Mutational analysis of a nanobody against a putative Pseudomonas phage regulatory protein

The target was a putative phage regulatory protein from Pseudomonas, with the sequence: MTPIEKLVDFFGGQTKTALALDVSQAAVSYWVAGIHPMGAEKAFRAEELTGGQITARELCIRQKQPQSAA

The starting nanobody, numbered sequentially along its chain, was: EVQLVESGGGLVQPGGSLRLSCTASGMISSINIMGWYRQAPGNQRELAATINDDGRTKYADSVKGRFTISRDKNTVYLQMNSLKPEDTAVYYCHLLNFGGRSGVDAYWGQGTQVTVSS

Folding the sequences together gives this model.
Amino acid sequence: MTPIEKLVDFFGGQTKTALALDVSQAAVSYWVAGIHPMGAEKAFRAEELTGGQITARELCIRQKQPQSAA
Amino acid sequence: EVQLVESGGGLVQPGGSLRLSCTASGMISSINIMGWYRQAPGNQRELAATINDDGRTKYADSVKGRFTISRDKNTVYLQMNSLKPEDTAVYYCHLLNFGGRSGVDAYWGQGTQVTVSS
């Protein structure tokens, strides 16, 4: 799983993740889809809330879809 | 304000069992995550287990099959079976209390010592 997918799983879904970080569910959906990276402020808050299980550094790095080499 | 009260730690022989409990008191949201982290001497604190308000559980690979987390409302339990010396640590209760309109607050217990030694 990507770091943002692990975070969503930790909180128990996109809605709970949005509540925990005080953002819209749409913002979480965009993070999961890889459209936008998390901002640093929200990423550090997520690290704090998860007790370090998911780090801000790994959340802030832009997540790309796996590329297939055919 | 929220307070966490832990109990149930102690000294046990390898292969033994202990049951930890933690009660959250105060204004607890119906949406919350409770769990146990542990910290062995010289190590970073690590997740052992969590349980959501809807009963979903997660476990660290190192404890799967040996530890069982459960809850009764705002009291969370960790049943620790087949204990090993590497399970020796201070175990901390953790609560994420979702405030609905104002976000989430995190709370930590003061910790309870678990020592597994022959």
């Amino acid at each position: 799983m990507t770091p943002i997918e692990k975070l969503v799983d930790f909180f128990g879904g996109q809605t709970k993740t949005a509540l925990a970080l005080d953002v819209s569910q749409a913002a979480v959906s965009y993070w999961v889809a890889g459209i936008h990276p998390m901002g640093a402020e929200k990423a550090f808050r997520a690290e704090e809330l998860t007790g370090g299980q998911i780090t801000a550094r790994e959340l802030c790095i832009r997540q790309k879809q796996p590329q297939s080499a055919a | 304000e929220v307070q966490l009260v832990e109990s149930g730690g102690g000294l046990v022989q390898p292969g033994g069992s202990l049951r930890l409990s933690c009660t959250a008191s105060g204004m607890i949201s119906s949406i919350n995550i409770m769990g146990w982290y542990r910290q062995a001497p010289g190590n970073q604190r690590e997740l052992a287990a969590t349980i959501n308000d809807d009963g979903r559980t997660k476990y660290a690979d190192s404890v799967k099959g040996r530890f069982t987390i459960s809850r009764d409302k705002n009291t969370v339990y960790l049943q620790m079976n087949s204990l090993k010396p590497e399970d020796t640590a201070v175990y901390y209760c953790h609560l994420l209390n979702f405030g609905g309109r104002s976000g989430v607050d995190a709370y930590w217990g003061q910790g309870t010592q678990v020592t597994v030694s022959s």

All structures and effects on binding described here were computed, and none was measured.

The first variant, H94->M/G100->R, ranked far worse than the starting design. In the binder's CDR3, H94 had only grazed target L49, and G100 target L19. The variant could not be placed reliably on the target, and such faint original contacts did not explain so large a loss.

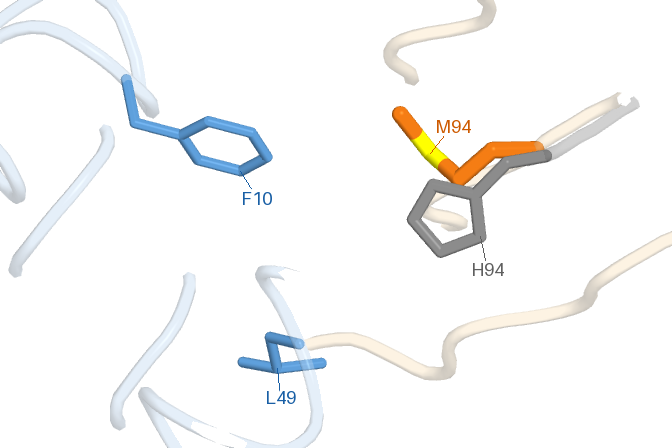
H94->M beside target F10 and L49, with the old side chain in gray, the new one in orange and target residues in blue. The close-ups each come from a single predicted structure, whose polar contacts are dashed; the description keeps to bonds found in a majority of the models.

I31->M/I33->V/D54->E was expected to be a much weaker binder than the start. In CDR1, I31 had rested against target K16 and I33 against F11, while D54 in CDR2 lay just within reach of K16. No dependable binding mode emerged. Reshaping both isoleucines may have spoiled their fit, although the longer acid could also have contributed.

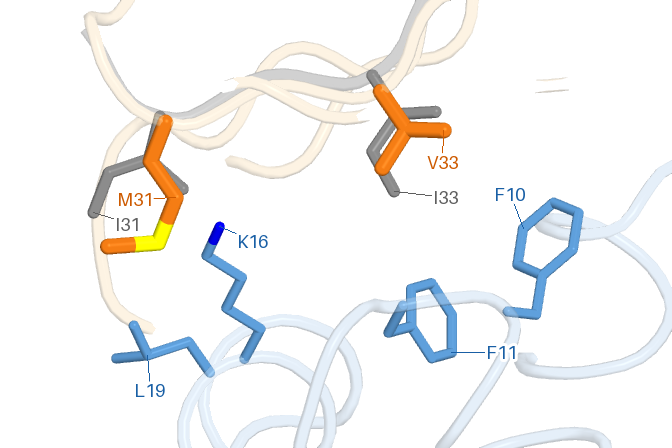
I31->M/I33->V with target F10, F11, K16 and L19.

With N52->I/D53->G/K58->E in CDR2, the design ranked far worse than the start. D53 had formed a salt bridge with target K16, and K58 another with target D9, while N52 made only glancing contacts. The variant's position was uncertain, but removing an acid near the target lysine and adding one near the target aspartate plausibly upset the charge match.

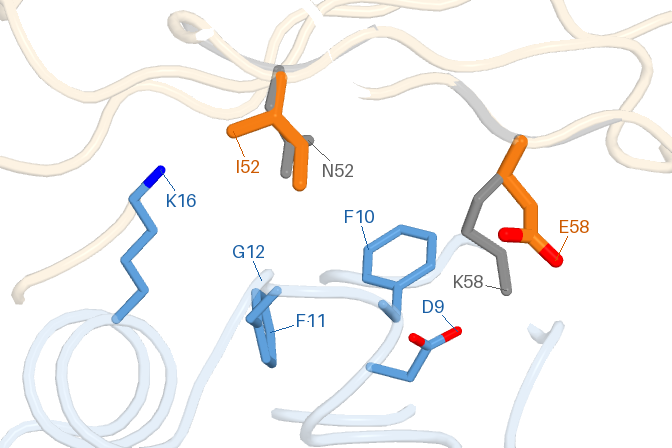
N52->I/K58->E, overlaid on the earlier design's pose, with target D9, F10, F11, G12 and K16.

The CDR3 variant L96->I/R101->G/S102->I ranked better and became the running best. I96 retained the leucine's packing on target F10 and F11 but left L49; G101 brushed target D22, and I102 made no lasting contact. Elsewhere in the binder, H94 gained a hydrogen bond to the backbone of target L49, A106 packed against that leucine, and D105 paired with target R45. The benefit may thus have come from the whole loop settling differently.

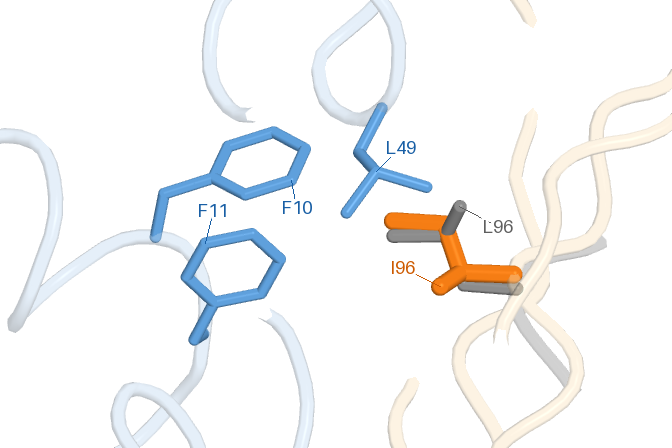
L96->I with target F10, F11 and L49.

Adding N52->D/V104->G/D105->T gave what was expected to be a stronger binder, and all three mutations were carried forward. D52 formed a salt bridge with target K16, which the asparagine had scarcely reached. G104 gave up the valine's packing on target L19, A20 and L49, but kept its backbone hydrogen bond to R45 and added a main-chain bond with the backbone of A20. T105 lost the aspartate's salt bridge to target R45. Binder I31 also regained packing on K16, and R56 bonded to the backbone of target D9. Together, these gains appeared to outweigh the losses.

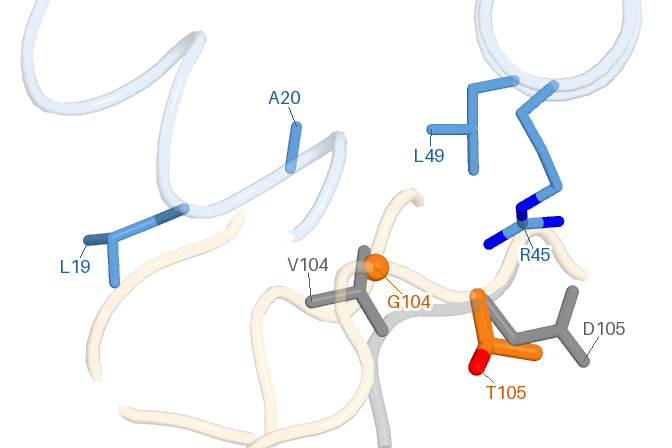
V104->G/D105->T with target L19, A20, R45 and L49.

Against this new running best, K58->N/F98->N/G104->L ranked far worse. N58 lost the salt bridge to target D9. F98 had lain against target F11, K16, L19 and A20, whereas the small, polar N98 held none of them. L104 preserved both backbone hydrogen bonds and packed on target A20. Uncovering the largely hydrophobic patch beneath binder residue 98 was a likely cost, though it was not tested alone.

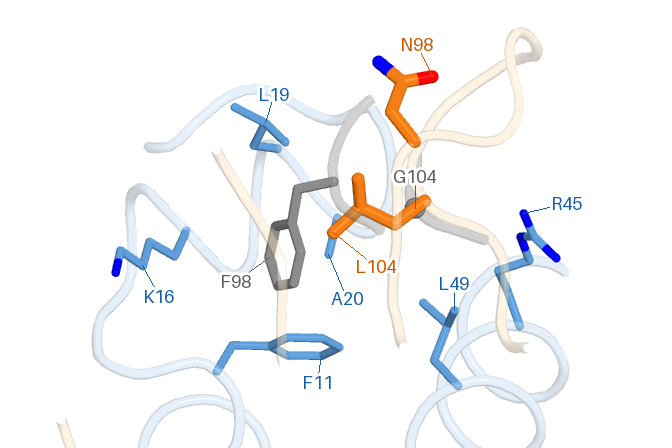
F98->N/G104->L with target F11, K16, L19, A20, R45 and L49.

A much weaker binder was expected from D52->F/I96->E/F98->L, for which no convincing complex was obtained. The mutations removed an acid paired with target K16, shrank the side chain covering target F11, L19 and A20, and put a carboxylate where isoleucine had met target F10 and L49. Burying a charge among such nonpolar groups is generally costly and may have contributed.

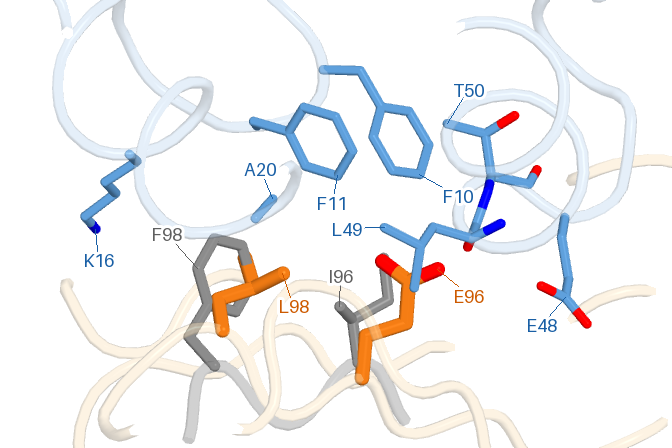
I96->E/F98->L, overlaid on the earlier design's pose, with target F10, F11, K16, A20 and L49.

The variant I33->L/R56->Q/H94->Y ranked far worse than the running best. L33 kept target F10 but lost F11, and Q56 dropped the hydrogen bond to the backbone of target D9. Y94 still bonded to the backbone of target L49, so any penalty there presumably arose from something else, such as its larger ring.

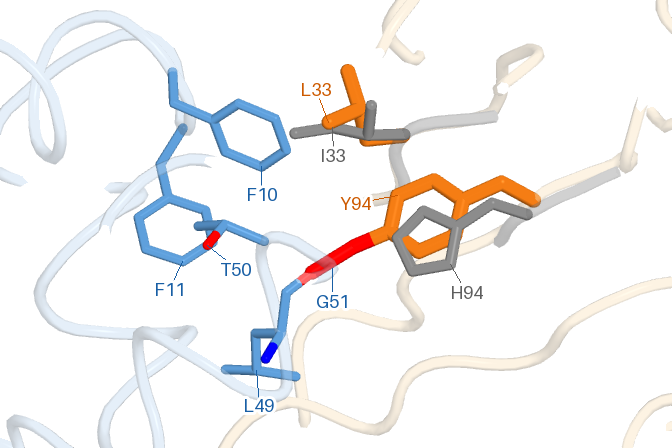
I33->L/H94->Y with target F10, F11, L49, T50 and G51.

D52->W/F98->M/G101->S was expected to be a weaker binder. W52 exchanged the salt bridge with target K16 for packing on F11 and G12 and a hydrogen bond to the F11 backbone. M98 held target L19 and A20 but not F11 or K16, and S101 remained peripheral. Binder I31 and D54 also lost their packing and salt bridge, respectively, with K16, suggesting that the tryptophan's contacts could not repay a broad retreat from this lysine.

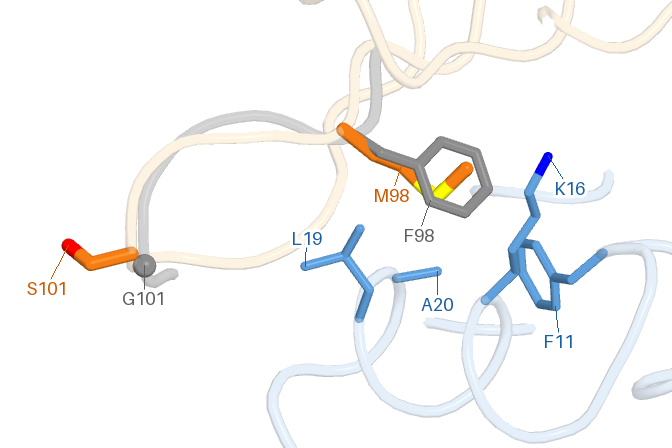
F98->M/G101->S with target F11, K16, L19 and A20.

The combination D52->A/G104->S/T105->K ranked about the same as the running best and was not kept. A52 lost the salt bridge to target K16, while S104 packed on target A20 and L49 and still hydrogen-bonded to A20 and R45. K105 merely skimmed the surface. Either the salt bridge from position 52 was dispensable, or the new contacts made up for it.

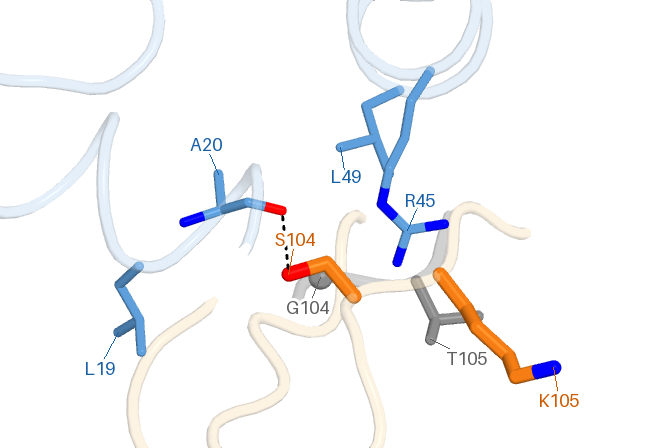
G104->S/T105->K with target L19, A20, R45 and L49.

With T105->Y/A106->M, the design ranked worse. Y105, like the threonine, hardly engaged target R45 and L49. M106 extended the alanine's packing from target L49 to E48, so a broader contact did not yield a better prediction.

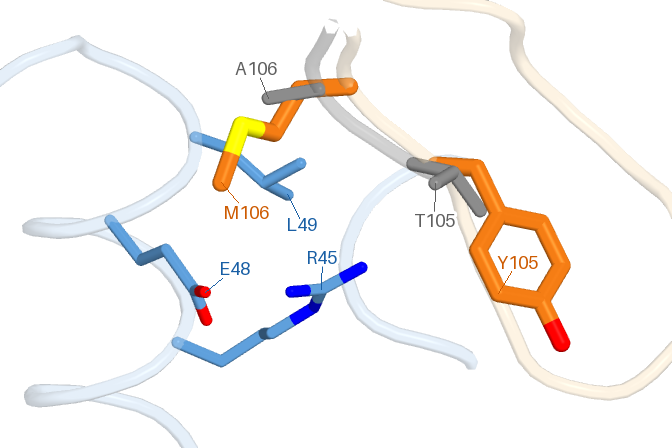
T105->Y/A106->M with target R45, E48 and L49.

At the same positions, T105->S/A106->L was expected to be a weaker binder than the running best. S105 stayed marginal, and L106 lay against target E48 and L49. Since both variants declined with very different residues at 105, the larger hydrophobe at 106 was the likelier cause, perhaps because it shielded the target glutamate from water without offering a polar partner.

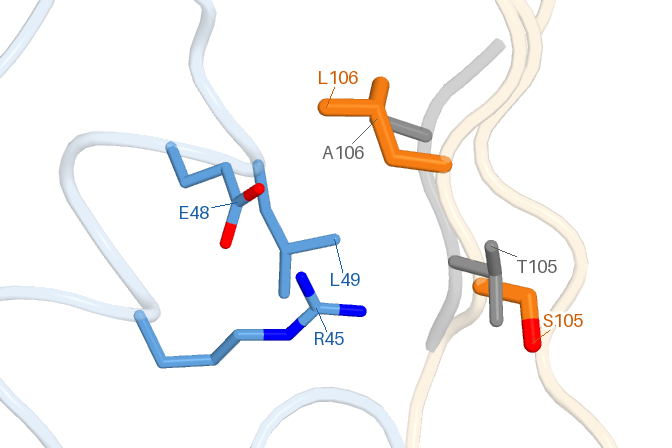
T105->S/A106->L with target R45, E48 and L49.

Next, I96->M/G103->Y/A106->S ranked far worse. M96 kept target L49 but shifted from F10 to F11, Y103 leaned on target D22, and S106 still met L49. Binder H94 lost its hydrogen bond to the L49 backbone. The loop may have fitted less well, but these modest changes did not clearly account for the size of the drop.

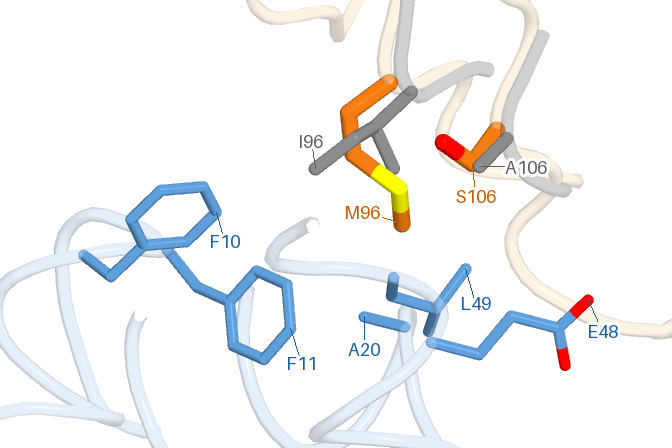
I96->M/A106->S with target F10, F11, A20, E48 and L49.

For D53->N/I96->V/G103->D, the expectation was a weaker binder. Neutral N53 could not maintain the salt bridge with target K16, and the shorter V96 kept its packing on target L49 but not F10. D103 approached target R45 without forming a salt bridge, leaving little to offset either loss.

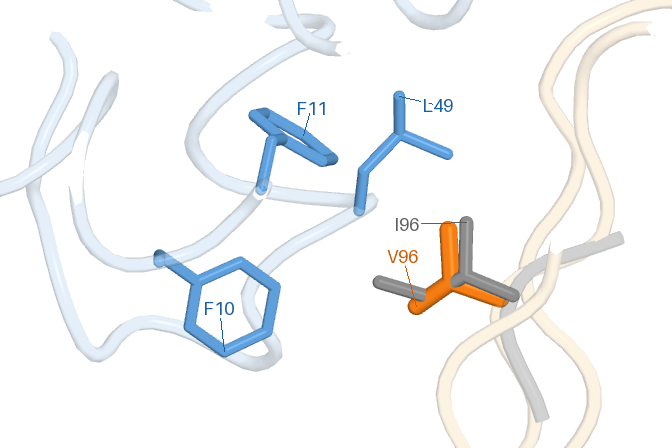
I96->V with target F10, F11 and L49.

The pair H94->F/G104->W ranked far worse and gave no trustworthy placement. Phenylalanine lacks the polar atoms with which H94 had bonded to the backbone of target L49. Tryptophan, meanwhile, may have been too bulky where the binder's main chain ran close to target A20 and R45.

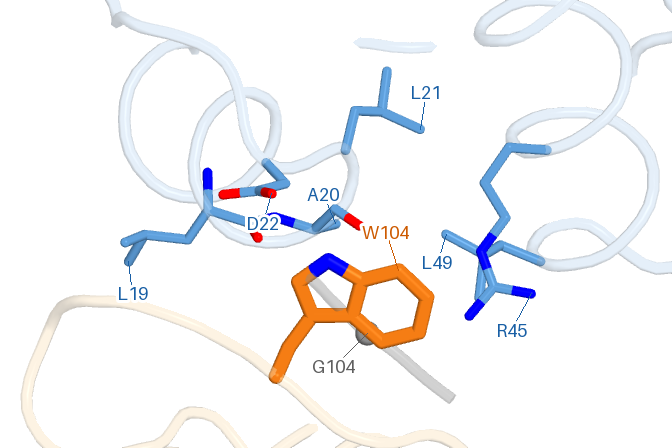
G104->W with target L19, A20, L21, D22, R45 and L49.

K58->N/G104->A/A106->K was expected to be a much weaker binder. A104 kept its backbone bonds and added packing on target A20 and L49, while K106 lay along target E48 and L49 and bonded to the E48 backbone. However, N58 lost the salt bridge to target D9, binder D52 lost that to K16, and H94 no longer bonded to L49. The cost seemed to be spread across the interface.

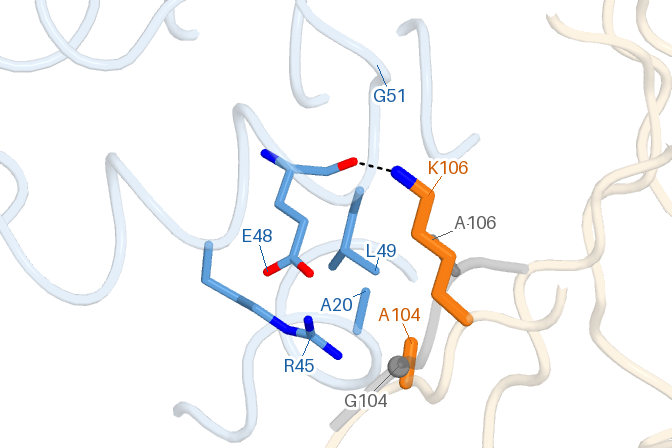
G104->A/A106->K with target A20, R45, E48, L49 and G51.

I96->V/G104->A/A106->N left the ranking essentially unchanged, and the running best was retained. V96 made only light contact with target F10, F11 and L49, and binder H94 lost its hydrogen bond. In possible compensation, A104 packed on target A20 and L49, and N106 packed on E48 and L49 while bonding to the E48 backbone. A neutral amide may suit this edge better than a large hydrophobe.

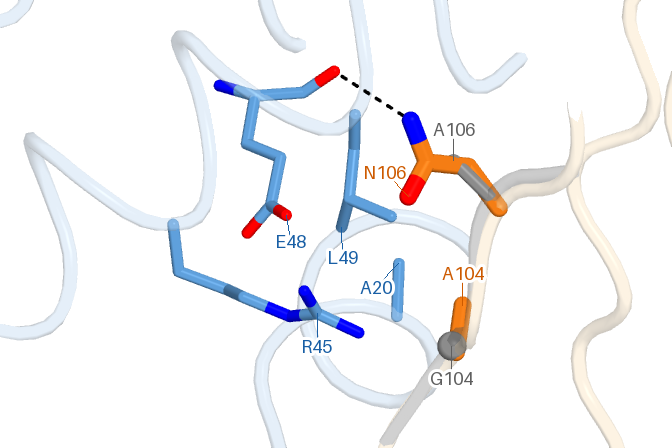
G104->A/A106->N with target A20, R45, E48 and L49.

The variant F98->I/G99->R ranked better and became the running best. I98 covered target F11, L19 and A20 without the phenylalanine's contact with K16, so an aromatic ring was not required. R99 only brushed target L19. Binder R56 lost its bond to the backbone of target D9 and came near the like charge of K16, so the contacts offered no clear explanation for the improvement.

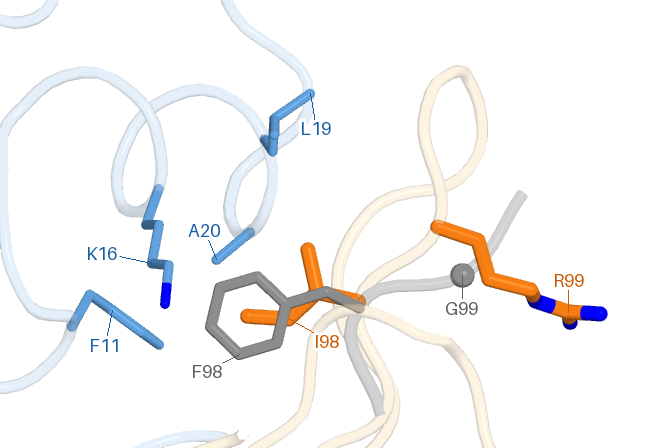
F98->I/G99->R with target F11, K16, L19 and A20.

On that background, D53->E/K58->P ranked about level and was not adopted. E53 preserved the salt bridge with target K16, whereas P58 lost all the lysine's contacts with target D9. Binder R56 moved away from K16 and bonded to the backbones of target D9 and F10, which may have balanced the loss.

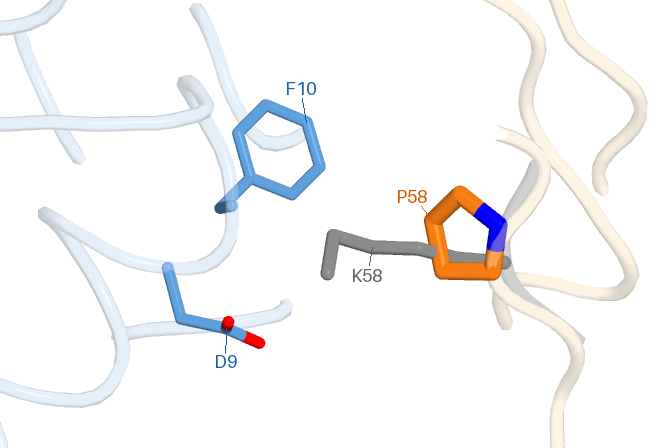
K58->P with target D9 and F10.

The best design overall carried N52->D/L96->I/F98->I/G99->R/R101->G/S102->I/V104->G/D105->T and ranked far better than the start, with a confidently predicted interface. Its sequence was: EVQLVESGGGLVQPGGSLRLSCTASGMISSINIMGWYRQAPGNQRELAATIDDDGRTKYADSVKGRFTISRDKNTVYLQMNSLKPEDTAVYYCHLINIRGGIGGTAYWGQGTQVTVSS

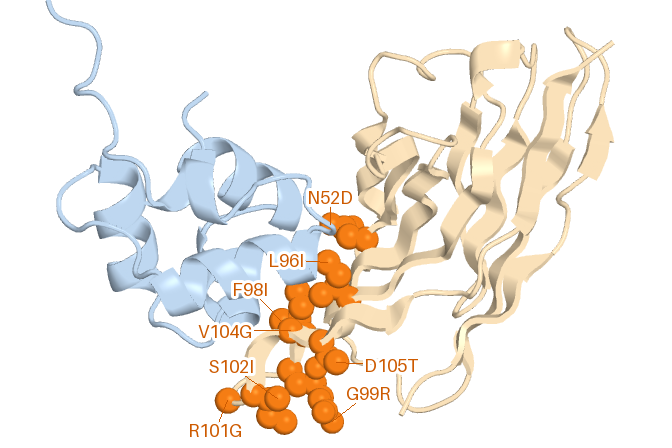
The final complex, with the target in pale blue, the binder in pale orange and side chains that differ from the start as orange spheres.

Taken together, the predictions favored branched hydrophobic side chains over the target's nonpolar patch: binder I33 on F10 and F11, I96 on F10 and L49, and I98 on F11, L19 and A20. Around target K16 they favored I31 and acids at binder positions 52 to 54. The acid at 52 could be spared in one combination, whereas both variants lacking one at 53 ranked lower. Binder K58 paired with target D9 and H94 bonded to the L49 backbone, though neither contact was indispensable. Framework Y37, L47 and W108 completed the interface against target T50, G51 and Q53.

The predictions also favored a small residue at binder position 104, with its backbone bonded to target A20 and R45, and alanine at 106, where asparagine was tolerated. They argued against polar or charged residues at 96 and 98, large hydrophobes at 52, 104 and 106, an acid at 58, and replacement of I33 or H94. Because every variant combined mutations, these preferences remained inferences about individual positions.